Mutating a nanobody against a Virgibacillus response regulator

The starting design is a 124-residue nanobody that sits with its CDR3 loop along a strand of its target, a response regulator from an unclassified Virgibacillus (the sequence may be one domain of it). All structures and binding effects here are predicted by computer, not measured at the bench.

Target: MQKKILVVDDQAGIRLLLTDLFTSKGYHVTTATTGKEALDIINTNPFHLIIVDYRLPIFNGTEILDQLHQNEREIPAFLMSGFEESIREEAAQYSQVKAVLTKPFDVEEMVELVKSVIG

Starting design: QVQLVESGGGLVQPGGSLRLSCAASGFTSRLLEMAWFRQAPGKEREGVSWLSLITGRTTYVDSVKDRFTISRHNANNTVYLQMNMLKPEDTAIYYCAAALLIVSGRRPSDFDYWGQGTQVTVSS

Folding the sequences together gives this model.
């Protein structure tokens, strides 16, 4: 079974990089640019992992996680951030969050993190 | 509240083997990763091996690959490090660590709980 990843980031370069990277590793990748778009996609499609930028414009990445929790959707999540220490404490409050990705990130480490969580 | 206790260190000749154990107790159900780190005299603490408690995936630093094996006991949160073909440069204090999150880089600062360490000395 092909594992499915949703990538949520408002930066096109990140979406393209992660799509290219994970597709090359055999994952199916869908992208979203906003939290609203991400939630709409999640409501109609299954995913094995959600990789979301912590600081989206206007709409924090954790708001996505709050909505998923309220709807009883137990989907593993990674949070991406450039502020490692502060995001780690907040991320630990969300049981859905399995990993934190600090930008800039090493592509080999990114692949290893995904494999550590979803195989 | 999570406590990690290492054991199994000691003095061994080059080429020898040791098996380290790390017993985790307390509220361990939220742990997602366990790891071994080591610190040689005058050096920074460095990662040795990592084990995902979610998938069982193992990772090793290049210098110990094919010589060390990280594994987990089925019935509890005990993690082992089997160290074969030991070299003098493996001499260090070995620490067990555990994390509530898996963080890229997997540095010492990314781990939430630490044992007190166990000494491994490889000397003729």
């Amino acid at each position: 079974m092909q594992k499915k990843i949703l990538v949520v980031d408002d930066q096109a370069g990140i979406r393209l990089l992660l799509t290219d990277l994970f597709t090359s590793k055999g994952y199916h990748v869908t992208t979203a640019t906003t939290g609203k778009e991400a939630l709409d996609i999640i409501n109609t499609n299954p995913f094995h992992l959600i990789i979301v930028d912590y600081r989206l414009p206007i709409f924090n990445g954790t708001e996505i996680l709050d909505q998923l929790h309220q709807n009883e959707r137990e989907i593993p999540a990674f949070l991406m951030s450039g502020f490692e220490e502060s995001i780690r404490e907040e991320a630990a409050q969300y049981s859905q969050v399995k990993a934190v990705l600090t930008k800039p990130f090493d592509v080999e480490e990114m692949v290893e993190l995904v494999k550590s969580v979803i195989g | 509240q999570v406590q990690l206790v290492e054991s199994g260190g000691g003095l061994v000749q080059p080429g020898g083997s040791l098996r380290l154990s790390c017993a985790a107790s307390g509220f361990t159900s939220r742990l997602l990763e366990m790891a071994w780190f080591r610190q040689a005299p005058g050096k920074e603490r460095e990662g040795v091996s990592w084990l995902s408690l979610i998938t069982g995936r193992t990772t090793y630093v290049d210098s110990v690959k094919d010589r060390f094996t990280i594994s987990r006991h089925n019935a509890n949160n005990t993690v082992y490090l089997q160290m074969n073909m030991l070299k003098p440069e493996d001499t260090a204090i070995y620490y067990c660590a555990a994390a509530l999150l898996i963080v890229s880089g997997r540095r010492p600062s990314d781990f939430d709980y630490w044992g007190q360490g166990t000494q491994v000395t490889v000397s003729s």

Numbering is sequential along each chain, with no antibody scheme. In CDR3, I102 and S104 pair backbone to backbone with the target's K98 to V100 stretch, flanked by the nonpolar L101 and V103, while D112 forms a salt bridge with target R88. CDR1 rests against target S95 and K98, and CDR2 meets the helix bearing target E112 and S116.

Each candidate is made from the best design so far, called the reference, and compared with it. Mutations are always in the binder.

What does L32->E do in CDR1? Result: the modelled interface deteriorates, and the reference stays. L32 lies against target K98. Glutamate might seem a natural partner for lysine, but the candidate cannot be placed reliably, so no salt bridge can be claimed.

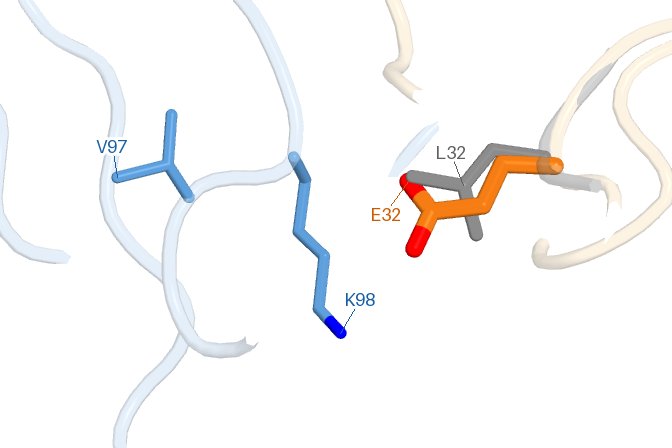
L32->E laid onto the earlier pose near target V97 and K98, with the old side chain gray, the new one orange and target residues blue. Here and below, any dashes link polar atoms that lie close in one sampled model; a bond that most other predictions lack is treated as absent in the text.

How does I102->S fare in CDR3? Result: the candidate is a poorer predicted binder and is dropped. I102 bonds through its backbone to target K98 and V100 and rests its side chain on L113. Serine could make the same backbone bonds, so the lost nonpolar bulk may be what matters, though the new pose is uncertain.

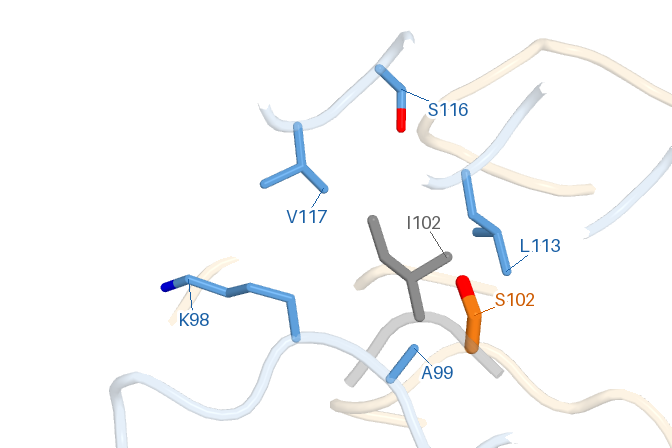
I102->S with target K98, A99, L113, S116 and V117.

What about R30->F + S109->H, in CDR1 and CDR3? Result: the pair is predicted to bind worse and is set aside. In the reference, R30 touches target S95 and the backbone of S109 bonds to target R88. Both mutations put rings beside polar residues, but no dependable pose emerges and neither can be blamed alone.

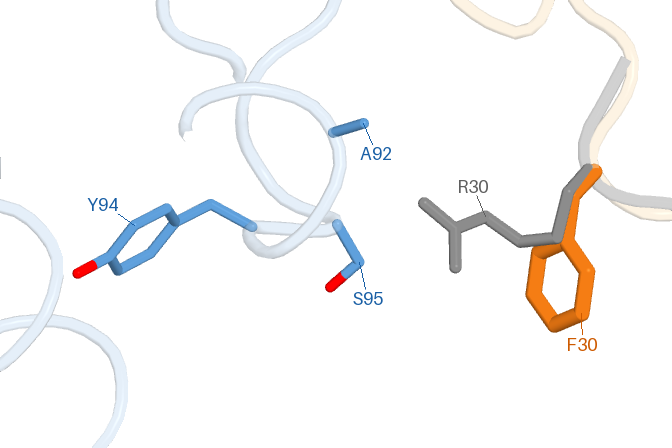
R30->F laid onto the earlier pose near target A92, Y94 and S95.

What happens with L101->Y in CDR3? Result: predicted binding is about the same, so the reference stands. Leucine nestles among target A91, A92, V97 and K98. Tyrosine keeps only A92 of these and adds a backbone bond to V100 as the pose shifts. Binder R30 and S52 gain hydrogen bonds, but R57 loses its salt bridge to target E112, and the gains and losses seem to cancel.

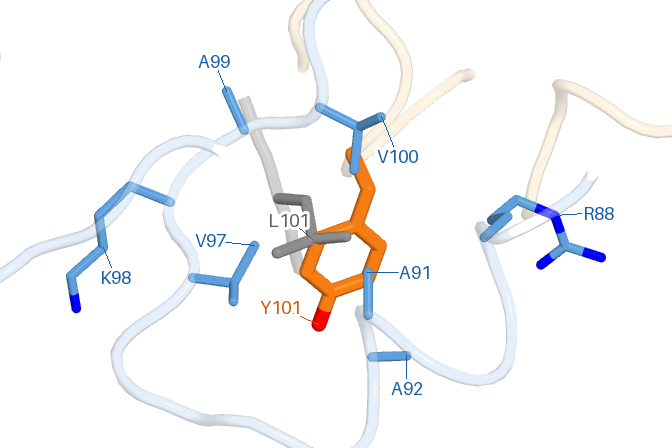
L101->Y with target R88, A91, A92 and V97 to V100.

And L101->P at the same position? Result: the modelled interface deteriorates, and leucine stays. No trustworthy pose replaces leucine's fit against target A91, A92, V97 and K98. Proline lacks a backbone NH and restricts the chain, which probably suits a segment running beside a strand less well than leucine or tyrosine does.

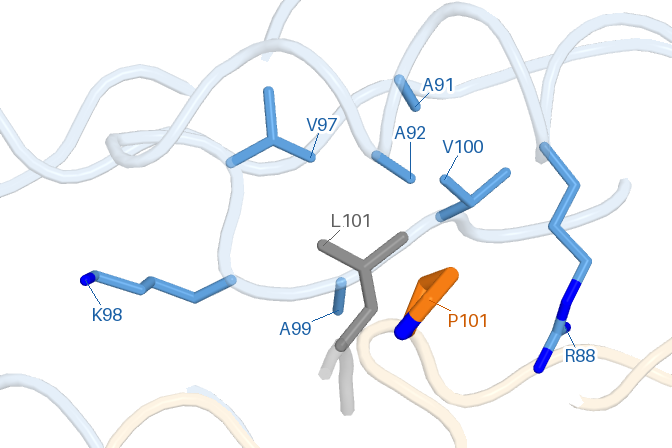
L101->P with target R88, A91, A92 and V97 to V100.

How does I54->Q + D112->P, in CDR2 and CDR3, compare? Result: this is a poorer predicted binder, and neither mutation is kept. I54, which touches target V117, turns polar, and D112 loses the charge that pairs with target R88. Either could hurt, and the pose is too uncertain to say more.

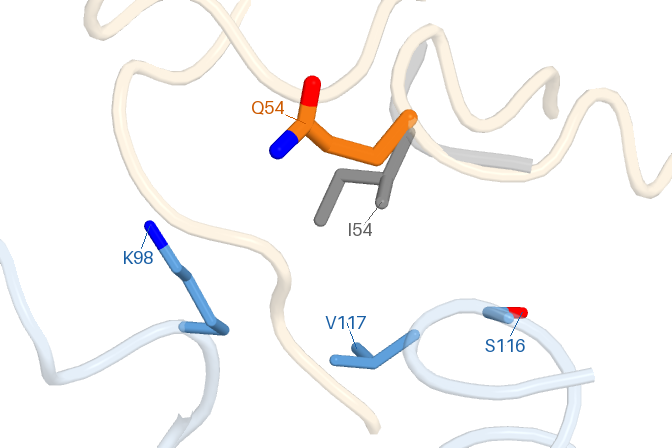
I54->Q laid onto the earlier pose near target K98, S116 and V117.

What does L32->N do in CDR1? Result: the modelled interface improves, and this becomes the reference. Where leucine simply leans on target K98, asparagine hydrogen-bonds to its backbone. The neutral amide can donate a bond to a backbone carbonyl, which may explain why it differs from glutamate. The pose also shifts: binder R30 gains bonds to the backbone of target A92, Y94 and V97, while I102 and S104 lose their strand pairing.

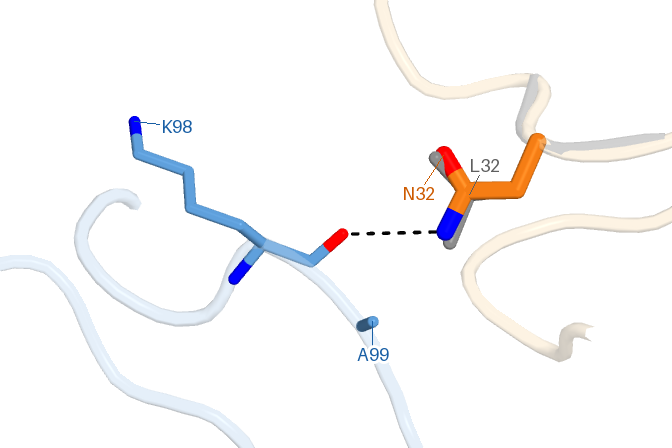
L32->N near target K98 and A99, with the old binder laid onto the new pose.

What follows from R57->I + L101->K, in CDR2 and CDR3? Result: the candidate is predicted to bind worse and is discarded. In the reference, R57 touches target E109 and forms a salt bridge with target E112, while L101 lies against A91, A92 and V100. The pair removes a charge from an acidic patch and brings one to a nonpolar patch. Both look unfavorable, but they are not tested apart and give no reliable pose.

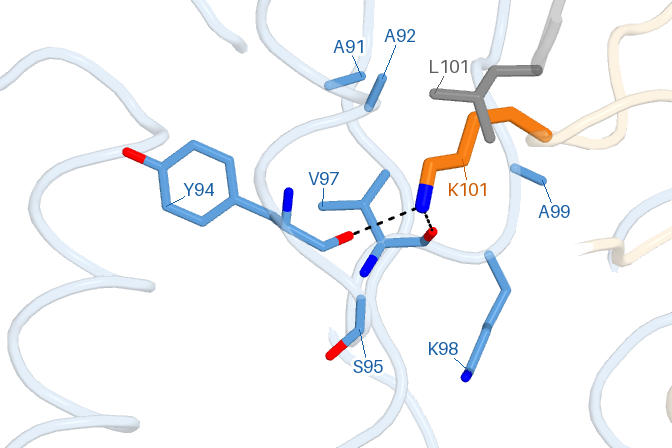
L101->K with target A91, A92, Y94, S95 and V97 to A99.

What about I102->P + D112->E, both in CDR3? Result: the modelled interface deteriorates sharply, leaving the reference unchanged. I102 and D112 both meet target R88 in the reference, the latter through a salt bridge. Glutamate preserves the charge, whereas proline constrains the backbone, making it the likelier suspect. That remains a guess, since the mutations come together and the binder's placement is unclear.

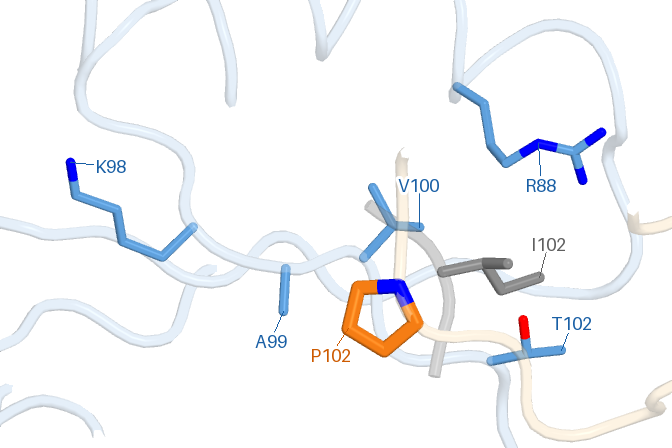
I102->P laid onto the earlier pose near target R88, K98, A99, V100 and T102.

How does S104->T fare in CDR3? Result: it is a far better predicted binder and becomes the reference, with N32 carried along. Serine hydrogen-bonds to target E109. Threonine instead fits against target L101 and E109, bonds to the backbone of T102 and pairs its own backbone with V100. Binder I102 regains its bond to V100, although R30 loses its recently gained backbone bonds. Threonine keeps a hydroxyl, adds a methyl and favors extended backbones, which plausibly settles CDR3 along the strand.

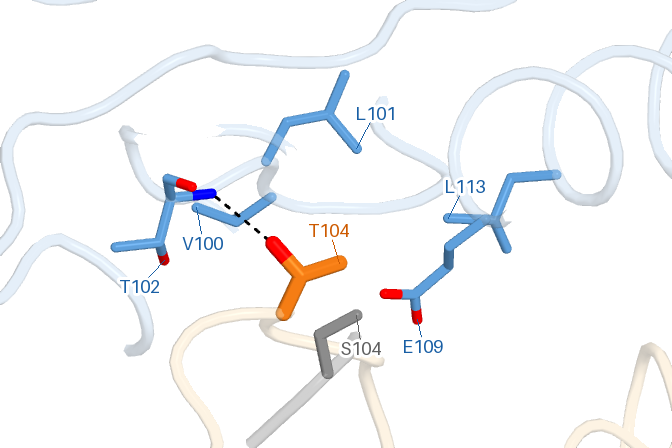
S104->T with target V100, L101, T102, E109 and L113.

What happens next door with G105->H? Result: the candidate is predicted to bind worse, so glycine stays. Histidine retains glycine's backbone bond to target T102 and adds contact with F83 and T102. These contacts do not explain the decline; the loop may need glycine's flexibility.

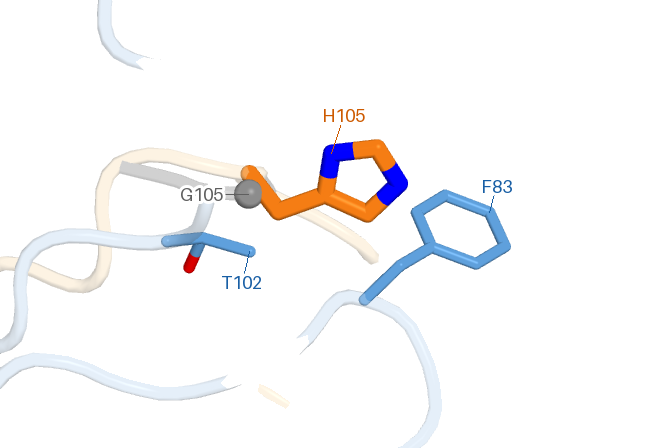
G105->H with target F83 and T102.

And G105->T? Result: the modelled interface deteriorates, and the reference holds. Threonine also touches target F83 and T102, but the backbone bond to T102 disappears. Binder T104 loses contact with target E109, and binder R107 loses its bond to the backbone of E85. Both substitutions suggest that this spot is best left without a side chain.

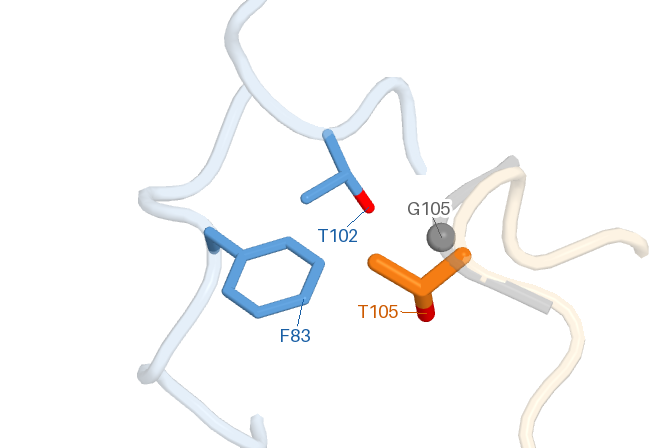
G105->T with target F83 and T102.

What does T104->A do in CDR3? Result: it gives a poorer predicted binder, and threonine is retained. Alanine still touches target E109 but loses target L101 and the bonds to V100 and T102. The pose shifts, and binder R57 loses its salt bridge to target D106. With serine and alanine both trailing threonine, the branched shape and hydroxyl seem to work together.

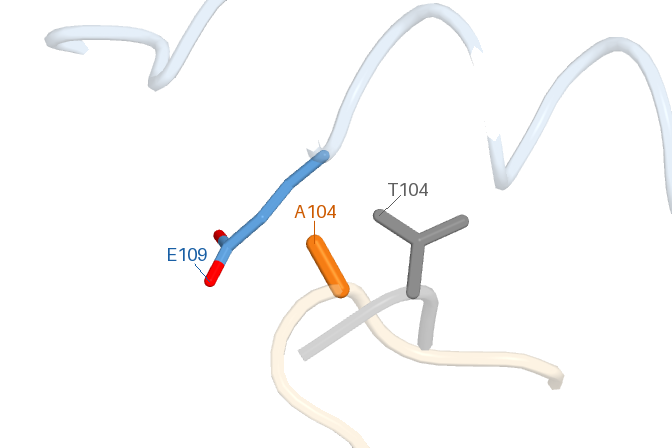
T104->A near target E109, with the old binder laid onto the new pose.

How does R57->K compare in CDR2? Result: the candidate is predicted to bind far worse and is dropped. Arginine forms salt bridges with target D106 and E112 and lies against E109, whereas lysine only grazes them. The charge is the same, so arginine's longer reach and broad guanidinium group are probably what let it span this acidic patch.

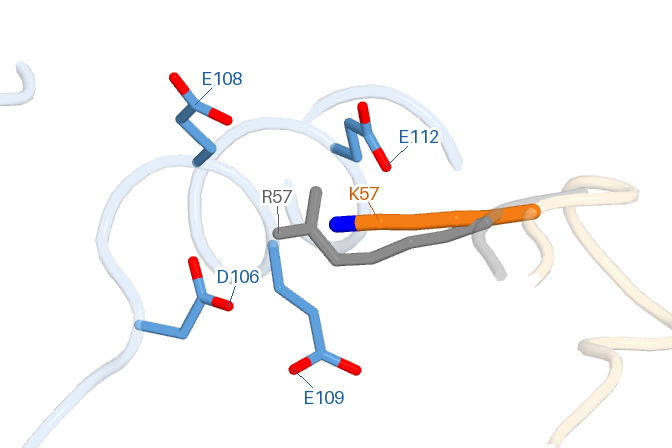
R57->K with target D106, E108, E109 and E112.

What about I54->V + D112->E, in CDR2 and CDR3? Result: the modelled interface improves, and both mutations enter the reference. Position 54 only brushes target S116, as either isoleucine or valine. Binder E112 keeps the salt bridge to target R88 and now also lies against it. The longer side chain may help, but neither mutation is tested alone, so the credit cannot be assigned.

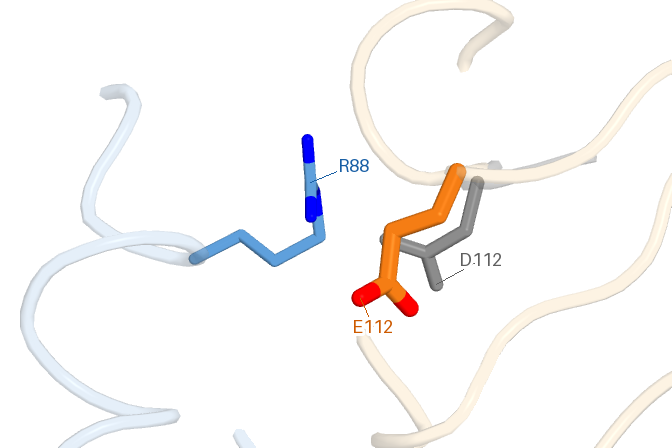
D112->E with target R88.

The best design overall carries L32->N + I54->V + S104->T + D112->E. It is a far better predicted binder than the start, though its modelled interface is only moderately certain.

Final design: QVQLVESGGGLVQPGGSLRLSCAASGFTSRLNEMAWFRQAPGKEREGVSWLSLVTGRTTYVDSVKDRFTISRHNANNTVYLQMNMLKPEDTAIYYCAAALLIVTGRRPSDFEYWGQGTQVTVSS

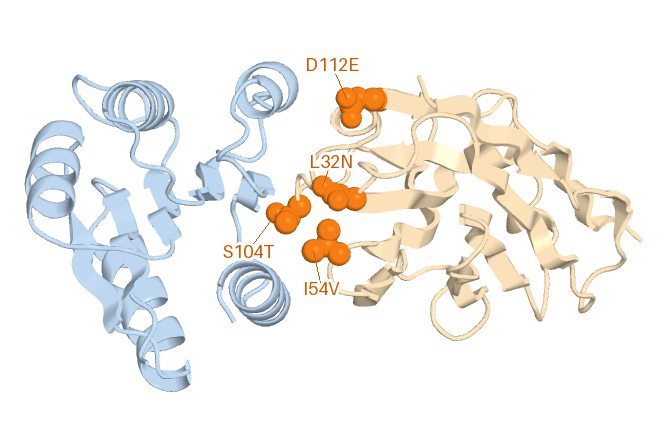
The whole final complex, with the target pale blue, the binder pale orange and side chains that differ from the start as orange spheres.

The predictions favor a binder whose CDR3 runs along the target's strand, with backbone bonds from I102 and T104 to target V100. Binder position 104 does best as threonine, followed by glycine at 105. Position 101 suits leucine against target A91 and V97, with tyrosine tolerated, and the nonpolar I102 and V103 remain beside it.

Around this core, the predictions favor complementary charges: binder R57 against target D106 and E112, binder R106 against target E109, and an acidic residue at binder 112 against target R88. Asparagine is preferred at binder 32, although it is not among the final model's main contacts. The changes to avoid are proline in the strand-facing segment, serine at 102, alanine at 104, histidine or threonine at 105, glutamate at 32 and lysine in place of R57.